# Substitutions in an antibody Fv against an EfeO-type cupredoxin-like protein

The target is an EfeO-type cupredoxin-like domain-containing protein from Pseudomonadota.

Target sequence: MFKTLAPCVMLVLLAACGKQGAAPAAVATAPAIPVVNVGVNDEACEPMQLTVKRGKTQFLIKNNSARAVEWEILKGVYVVEERENIAPGFSQKLTAKLEPGKYEMTCGLLSNPHGVLIVE

Starting Fv, numbered sequentially along each chain: VH: EVQLVQSGAEVKKPGSSVKVSCKASGGFSPRTIISWVRQAPGQGLEWMGVIRHVGGRTNYAQKFQGRVTITADESTSTAYMELSSLRSEDTAVYYCARVFWKTPMFPYWGQGTLVTVSS VL: NFMLTQPHSVSESPGKTVTISCTRSSGFPSAPSLQWYQQRPGSAPTTVIYENTKRFSGVPDRFSGSIDSSSNSASLTISGLKTEDEADYYCQSRDLKPVDDVFGGGTKLTVL

Predicted starting complex, target first:
């Protein structure tokens, strides 16, 4: 009966080895969210027209003006997403989930001409 | 505390127009948005349209497109709703309401203006 | 572009719980924003629930909102019913295709 104890030592070693070989890197990572740069100067967005895909987009909004500015995604009168008080020379991130359609952008000041944001 | 004060009740003939005022007693802020909603007697709430006073931008409900005009006077902090070509079915209480920019709710309502259209 | 459908009326006894439904004619987006309003006769509506589940300032915690994306519906639940809860209740959601603030037909709550 005691002649079978040697196999138990081998099983312990095999169990330890089994943990080292499996990288769970195949566990689904979320798809990278597309990143889009938007500049805001004294009078306008740069560019004044953007096209993005439906779903999540990360906007990097850089203030290239000398004043605090805001950037808004508009559908008609309503604000869909926004960032306020972007300090001169600074950038802010905005992640938005957008359905297909034609939107507008507030470019720095509420009174400035709106940019166009097309979501496909 | 925001108060919206509307103009008084009106009696109108079919084919005429009505212009209802809505004064924001605390004044407009740069993000003030005013919506108009009506309620016929014994009926539900019906959205008519909205104005963002900065830039004078508007959206109108499809049903009222072509008959409704919503405006704002910056100097008096007053929004207006004008409905043309009035019919008897336009008899209703007309409300203005302040709407939040991101949150699609109506937290502050005017007292309502009864408009009666009778032949 | 969608419609919101509510039952015309509901009734229940004081101290009990009532649920008012609001069904959207097309599928809810993954994060719909749905509001509930109370209106008493002769008065403007007042906000009860906003952003699906959040109570407006001063609203008792016996009022609660929920959504069920699988059935395209929302619910206003009022527990511990009081006679003062007797009113008309409206759901509302914002459409962006086209821009429209859509109201349900309203539900008359009677507290017997």
């Amino acid at each position: 009966m005691f002649k079978t104890l040697a196999p138990c030592v081998m099983l312990v070693l095999l169990a330890a080895c089994g943990k080292q070989g499996a990288a769970p890197a195949a566990v689904a990572t979320a798809p990278a969210i597309p990143v889009v740069n938007v500049g805001v100067n004294d009078e306008a967005c740069e560019p004044m027209q953007l096209t993005v895909k439906r779903g999540k987009t990360q906007f990097l909004i850089k203030n290239n003006s000398a004043r605090a500015v805001e950037w808004e995604i508009l559908k008609g009168v309503y604000v869909v997403e926004e960032r306020e008080n972007i300090a001169p020379g600074f950038s802010q991130k905005l992640t938005a989930k957008l359905e297909p359609g034609k939107y507008e952008m507030t470019c720095g000041l509420l009174s400035n001409p709106h940019g166009v944001l097309i979501v496909e | 505390e925001v108060q919206l004060v509307q103009s008084g009740a009106e009696v109108k003939k079919p084919g005429s127009s009505v212009k209802v005022s809505c004064k924001a007693s605390g004044g407009f802020s740069p993000r003030t948005i005013i919506s108009w909603v009506r309620q016929a007697p014994g009926q539900g709430l019906e959205w008519m349209g909205v104005i963002r006073h900065v830039g004078g931008r508007t959206n109108y409900a499809q049903k009222f497109q072509g008959r409704v005009t919503i405006t704002a006077d910056e100097s008096t902090s007053t929004a207006y709703m004008e409905l043309s070509s009035l019919r008897s079915e336009d008899t209703a209480v007309y409300y203005c309401a302040r709407v939040f920019w991101k949150t699609p709710m109506f937290p502050y309502w005017g007292q309502g203006t009864l408009v009666t259209v009778s032949s | 572009n969608f419609m919101l459908t509510q039952p015309h009326s509901v009734s229940e006894s004081p101290g009990k719980t009532v649920t008012i439904s609001c069904t959207r004619s097309s599928g809810f987006p993954s994060a719909p924003s749905l509001q509930w309003y109370q209106q008493r006769p002769g008065s403007a509506p007042t906000t009860v629930i906003y952003e699906n589940t959040k109570r407006f300032s001063g609203v008792p915690d016996r009022f609660s909102g929920s959504i069920d994306s699988s059935s395209n519906s929302a619910s206003l639940t009022i527990s511990g019913l009081k006679t003062e809860d007797e009113a008309d209740y409206y759901c509302q959601s914002r459409d962006l295709k086209p821009v429209d603030d859509v109201f349900g037909g309203g539900t008359k709550l009677t507290v017997l």

All structures and effects described here are computed predictions, and binding has not been measured.

1. The first mutant carries light V99E in CDR-L3, where the valine rests against target Lys75 and Tyr78. Predicted binding is far weaker, so the starting design remains the parent sequence. The mutant cannot be placed reliably on the target, leaving its contacts unknown. A carboxylate is probably a poor substitute for nonpolar contact with the tyrosine ring, even with a lysine nearby.

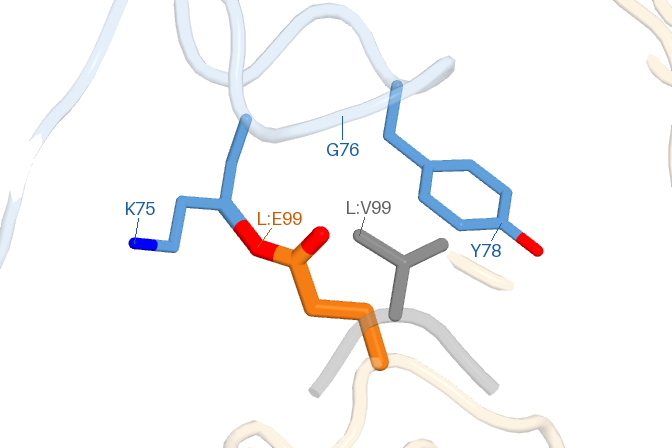
Light V99E with target Lys75, Gly76 and Tyr78, showing the old side chain in gray, the new one in orange and target residues in blue. These views use one predicted model apiece and draw its polar contacts as dashes; the text counts only contacts that most of the models share.

2. Light K97S replaces a CDR-L3 lysine that hydrogen-bonds to the backbone of target Pro100. The substitution is predicted to be harmless but brings no gain, and it is not kept. The serine only grazes Pro100, while light Arg94 gains a hydrogen bond to target Tyr78. Either the lysine's bond is worth little or the new one offsets its loss.

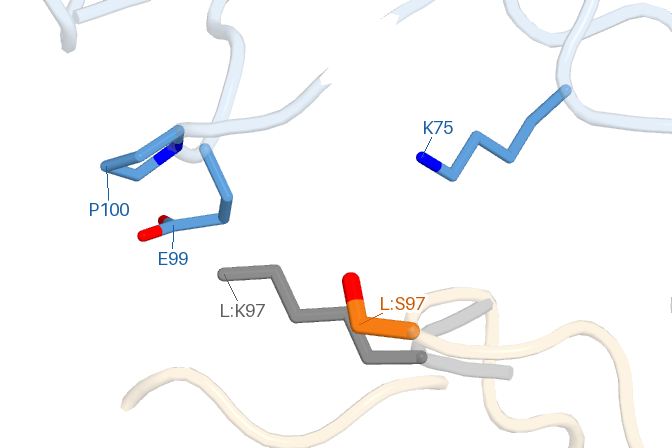
Light K97S with target Lys75, Glu99 and Pro100.

3. In CDR-H3, heavy W101I removes a tryptophan that lies against target Val79. This is expected to help greatly, and the mutant becomes the parent sequence. Isoleucine keeps the contact and adds a hydrogen bond between its own backbone and that of Val79. Heavy Arg52 also reaches target Leu110, while heavy Arg31 loses its salt bridge to target Glu70. The smaller side chain may let the loop settle close enough to pair with the target strand.

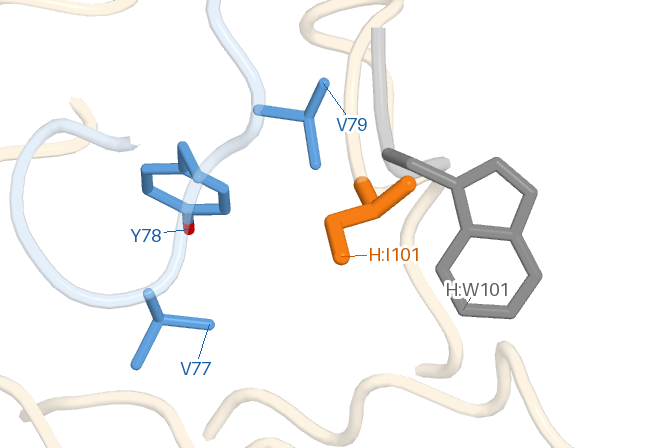
Heavy W101I with target Val77, Tyr78 and Val79.

4. Light D101Y alters a CDR-L3 aspartate that both touches and hydrogen-bonds to target Tyr78. It is predicted to be very harmful and is dropped. No dependable model of the complex emerges. A plausible reason is that the short carboxylate suits the target's hydroxyl group, whereas a bulky ring cannot make the same bond in the same space.

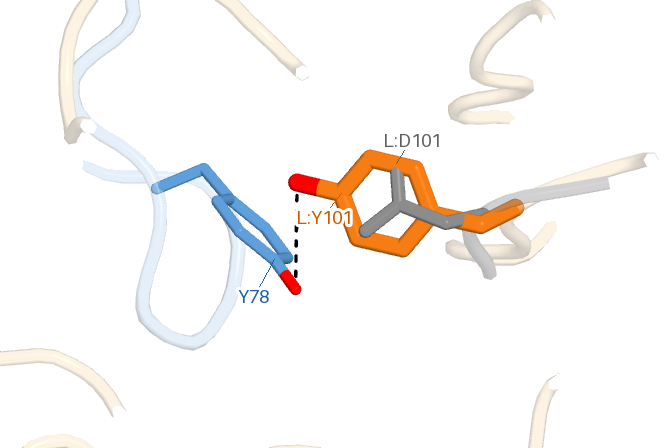
Light D101Y with target Tyr78.

5. Light Arg94, also in CDR-L3, lies alongside target Tyr78 and is changed by R94Y. Predicted binding is weaker, and the parent sequence stands. The new tyrosine finds no consistent partner on the target. Heavy Pro104 comes into contact with target Tyr78, but heavy Val50 leaves it, and salt bridges are lost from heavy Arg31 to target Glu72 and from heavy Lys102 to target Glu81. These heavy-chain effects suggest that the arginine helps position the whole Fv.

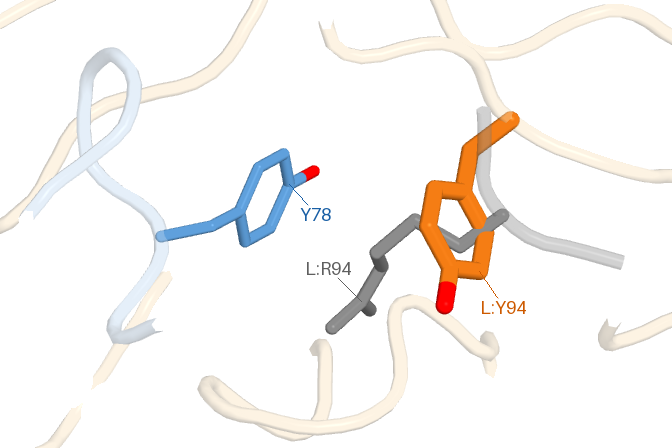
Light R94Y with target Tyr78.

6. Heavy I101N puts a polar amide in place of the isoleucine that contacts target Val79 and pairs with its backbone. The change is expected to hurt, so isoleucine stays. Asparagine touches target Tyr78 and Val79 and hydrogen-bonds to the Val79 backbone, but the bond between the two backbones is gone. Heavy Arg31 regains target Glu70, while heavy Arg52, heavy Lys102 and light Lys97 lose their links to target Leu110, Glu81 and Pro100, respectively. The amide may compete with the main-chain pairing and unsettle the loop.

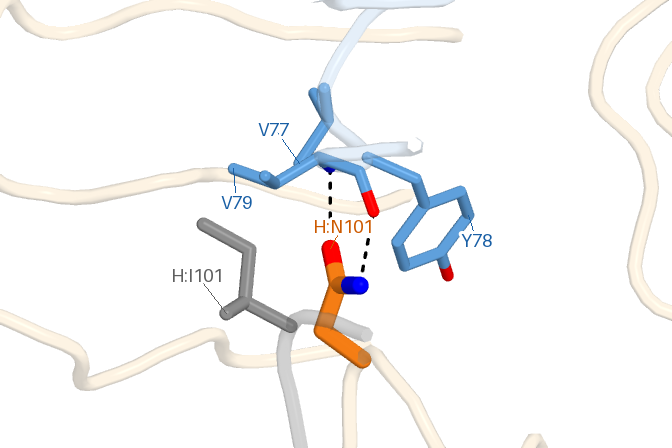
Heavy I101N with target Val77, Tyr78 and Val79.

7. Light F28Y adds a hydroxyl to a CDR-L1 phenylalanine that just brushes target Glu99. Predicted binding is essentially unchanged, and the substitution is left out. The tyrosine makes no lasting target contact, probably because it lies too far toward the rim of the interface.

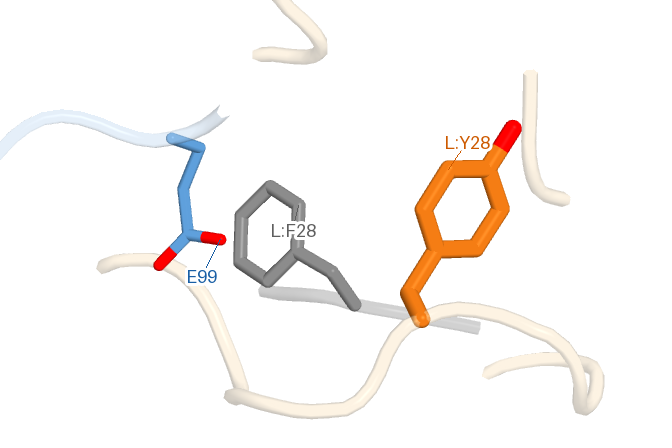
Light F28Y with target Glu99.

8. In CDR-H2, heavy N59M replaces an asparagine that sits against target Gly76 and Val77 and hydrogen-bonds to the Val77 backbone. With predicted binding much weaker, the mutant is discarded. Methionine touches the same residues but cannot supply the hydrogen bond. Since no other contact changes, that bond is the likely source of the asparagine's value.

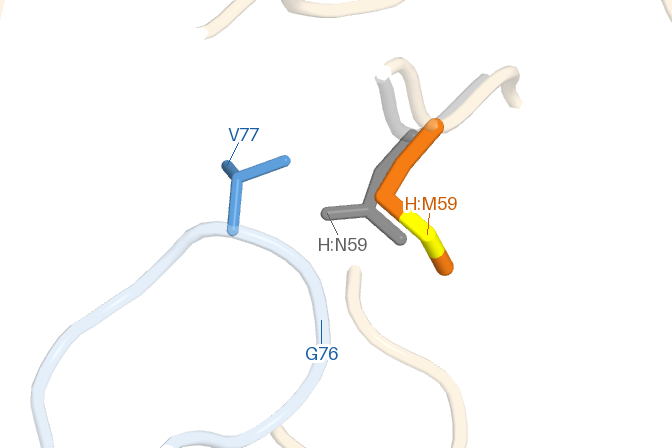
Heavy N59M with target Gly76 and Val77.

9. Light D101S exchanges the aspartate bonded to target Tyr78 for a small, neutral residue. This is expected to hurt badly and is not carried forward. Serine scarcely reaches Tyr78 and forms no hydrogen bond with it. Heavy Val50 also loses touch with target Tyr78, as does heavy Asn59 with target Gly76. Because both a larger and a smaller replacement fare poorly, the carboxylate itself appears to matter.

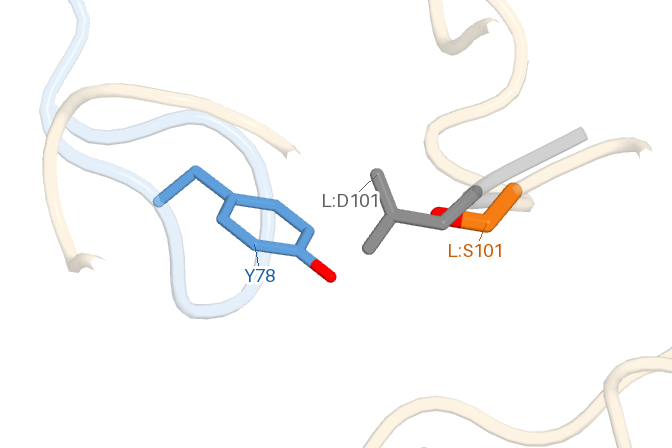
Light D101S with target Tyr78.

10. Light V99A trims the valine that meets target Lys75 and Tyr78. It is predicted to be harmful, and valine is retained. Alanine still touches both residues, and heavy Ile33 gains contact with Tyr78. However, heavy Asn59 and light Lys97 lose their hydrogen bonds to the target backbone at Val77 and Pro100. Taken with the glutamate mutant, this suggests that nonpolar bulk here helps seat the neighboring loops.

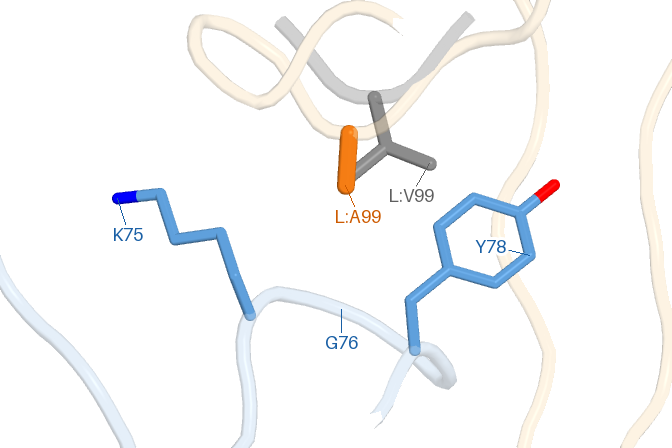
Light V99A with target Lys75, Gly76 and Tyr78.

11. Heavy I101P introduces proline where isoleucine contacts target Val79 and shares a backbone hydrogen bond with it. Predicted binding is stronger, making this mutant the parent sequence. Proline preserves both interactions, and since it has no backbone NH, it must bond through its carbonyl. Heavy Arg31 recovers its salt bridge to target Glu70 and light Arg94 hydrogen-bonds to target Tyr78, while heavy Arg52 leaves target Leu110. The ring may favor a loop shape suited to the pairing, though it need not be the only way to reach that shape.

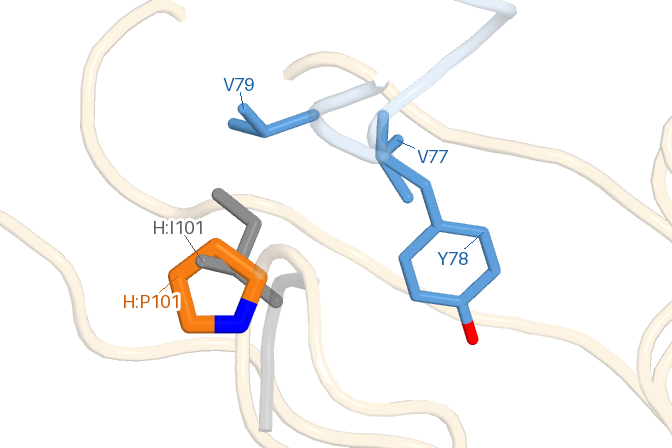
Heavy I101P with target Val77, Tyr78 and Val79.

12. Light S30H enlarges a CDR-L1 serine that has no regular contact with the target. It is expected neither to help nor to hurt and is not adopted. Histidine only skims target Glu99, apparently too lightly to count.

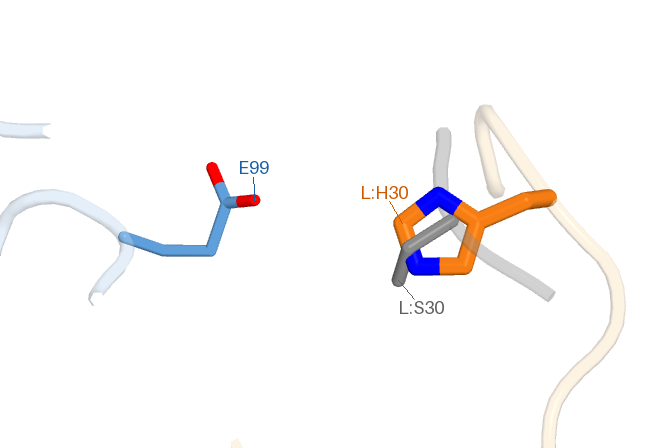
Light S30H with target Glu99.

13. Heavy P101K places a long, positively charged side chain where proline touches target Val79 and pairs with its backbone. Predicted binding stays about level, and the parent sequence keeps proline. Lysine retains both Val79 interactions and forms salt bridges with target Glu70, Glu72, Glu82 and Glu84. Meanwhile heavy Arg31 loses its bridge to Glu82, and light Asp101 no longer presses against target Tyr78. The new bridges may add little because heavy Arg31 already serves this acidic patch.

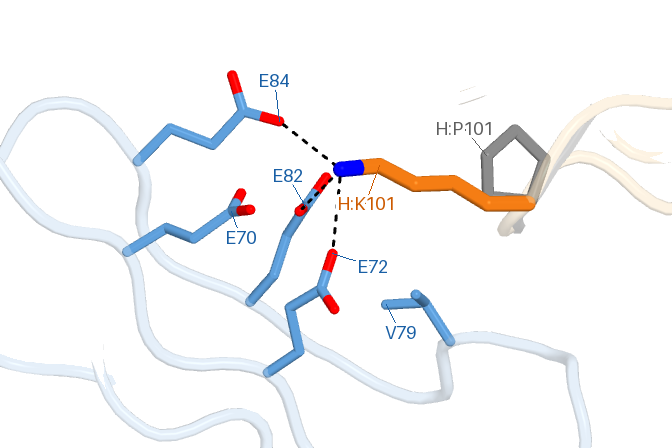
Heavy P101K with target Glu70, Glu72, Val79, Glu82 and Glu84.

14. Light P29Y changes a CDR-L1 proline that lacks any persistent target contact. The substitution is predicted to be neutral and is not kept. Tyrosine likewise finds no partner, consistent with a position outside the binding surface.

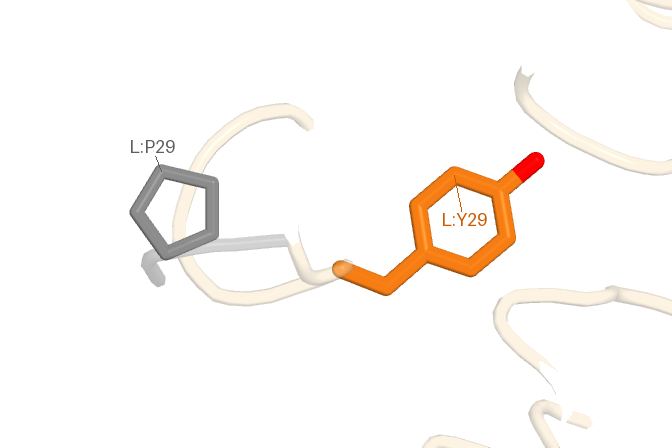
Light P29Y, with the old binder overlaid on the new pose and no target residue near enough to be drawn.

The best design overall is mutant 11. It differs from the start only by heavy W101P, its predicted binding is far stronger, and its interface is modelled with confidence.

Final sequence: VH: EVQLVQSGAEVKKPGSSVKVSCKASGGFSPRTIISWVRQAPGQGLEWMGVIRHVGGRTNYAQKFQGRVTITADESTSTAYMELSSLRSEDTAVYYCARVFPKTPMFPYWGQGTLVTVSS VL: NFMLTQPHSVSESPGKTVTISCTRSSGFPSAPSLQWYQQRPGSAPTTVIYENTKRFSGVPDRFSGSIDSSSNSASLTISGLKTEDEADYYCQSRDLKPVDDVFGGGTKLTVL

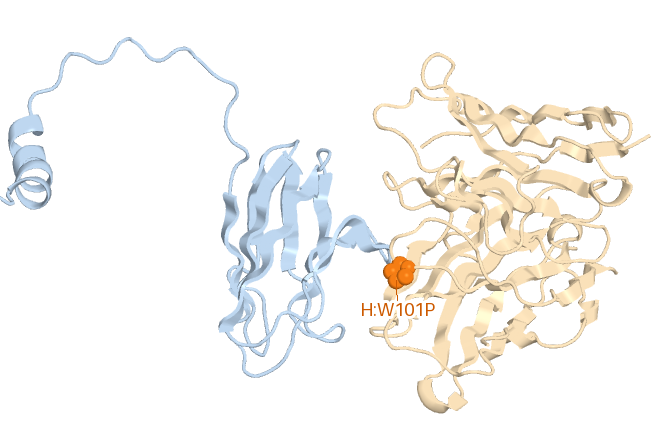
The whole final complex, with the target pale blue, the binder pale orange and the side chain changed by heavy W101P as orange spheres.

The predictions favor a binder that grips the target segment from Lys75 to Val79 by its backbone as well as its side chains. At heavy position 101 they favor residues that allow main-chain pairing with target Val79: proline or lysine, then isoleucine, rather than tryptophan or asparagine. Heavy position 59 calls for an amide that can bond to the target Val77 backbone, which nonpolar contact alone does not replace. Around target Tyr78, the preferred light-chain residues are Arg94, nonpolar Val99 and acidic Asp101. Changes to avoid in that chain are tyrosine at 94, glutamate or alanine at 99, and loss of the carboxylate at 101.

In the modelled complex, heavy Arg31, Arg52, Arg57 and Lys102 meet the target's glutamates, and heavy Ile33, Val50 and Val54 and light Leu96 add nonpolar contact, although no mutant tests these directly. Extra salt bridges from heavy position 101 bring no predicted gain over proline, and the substitutions tried in CDR-L1 and at light position 97 make little difference.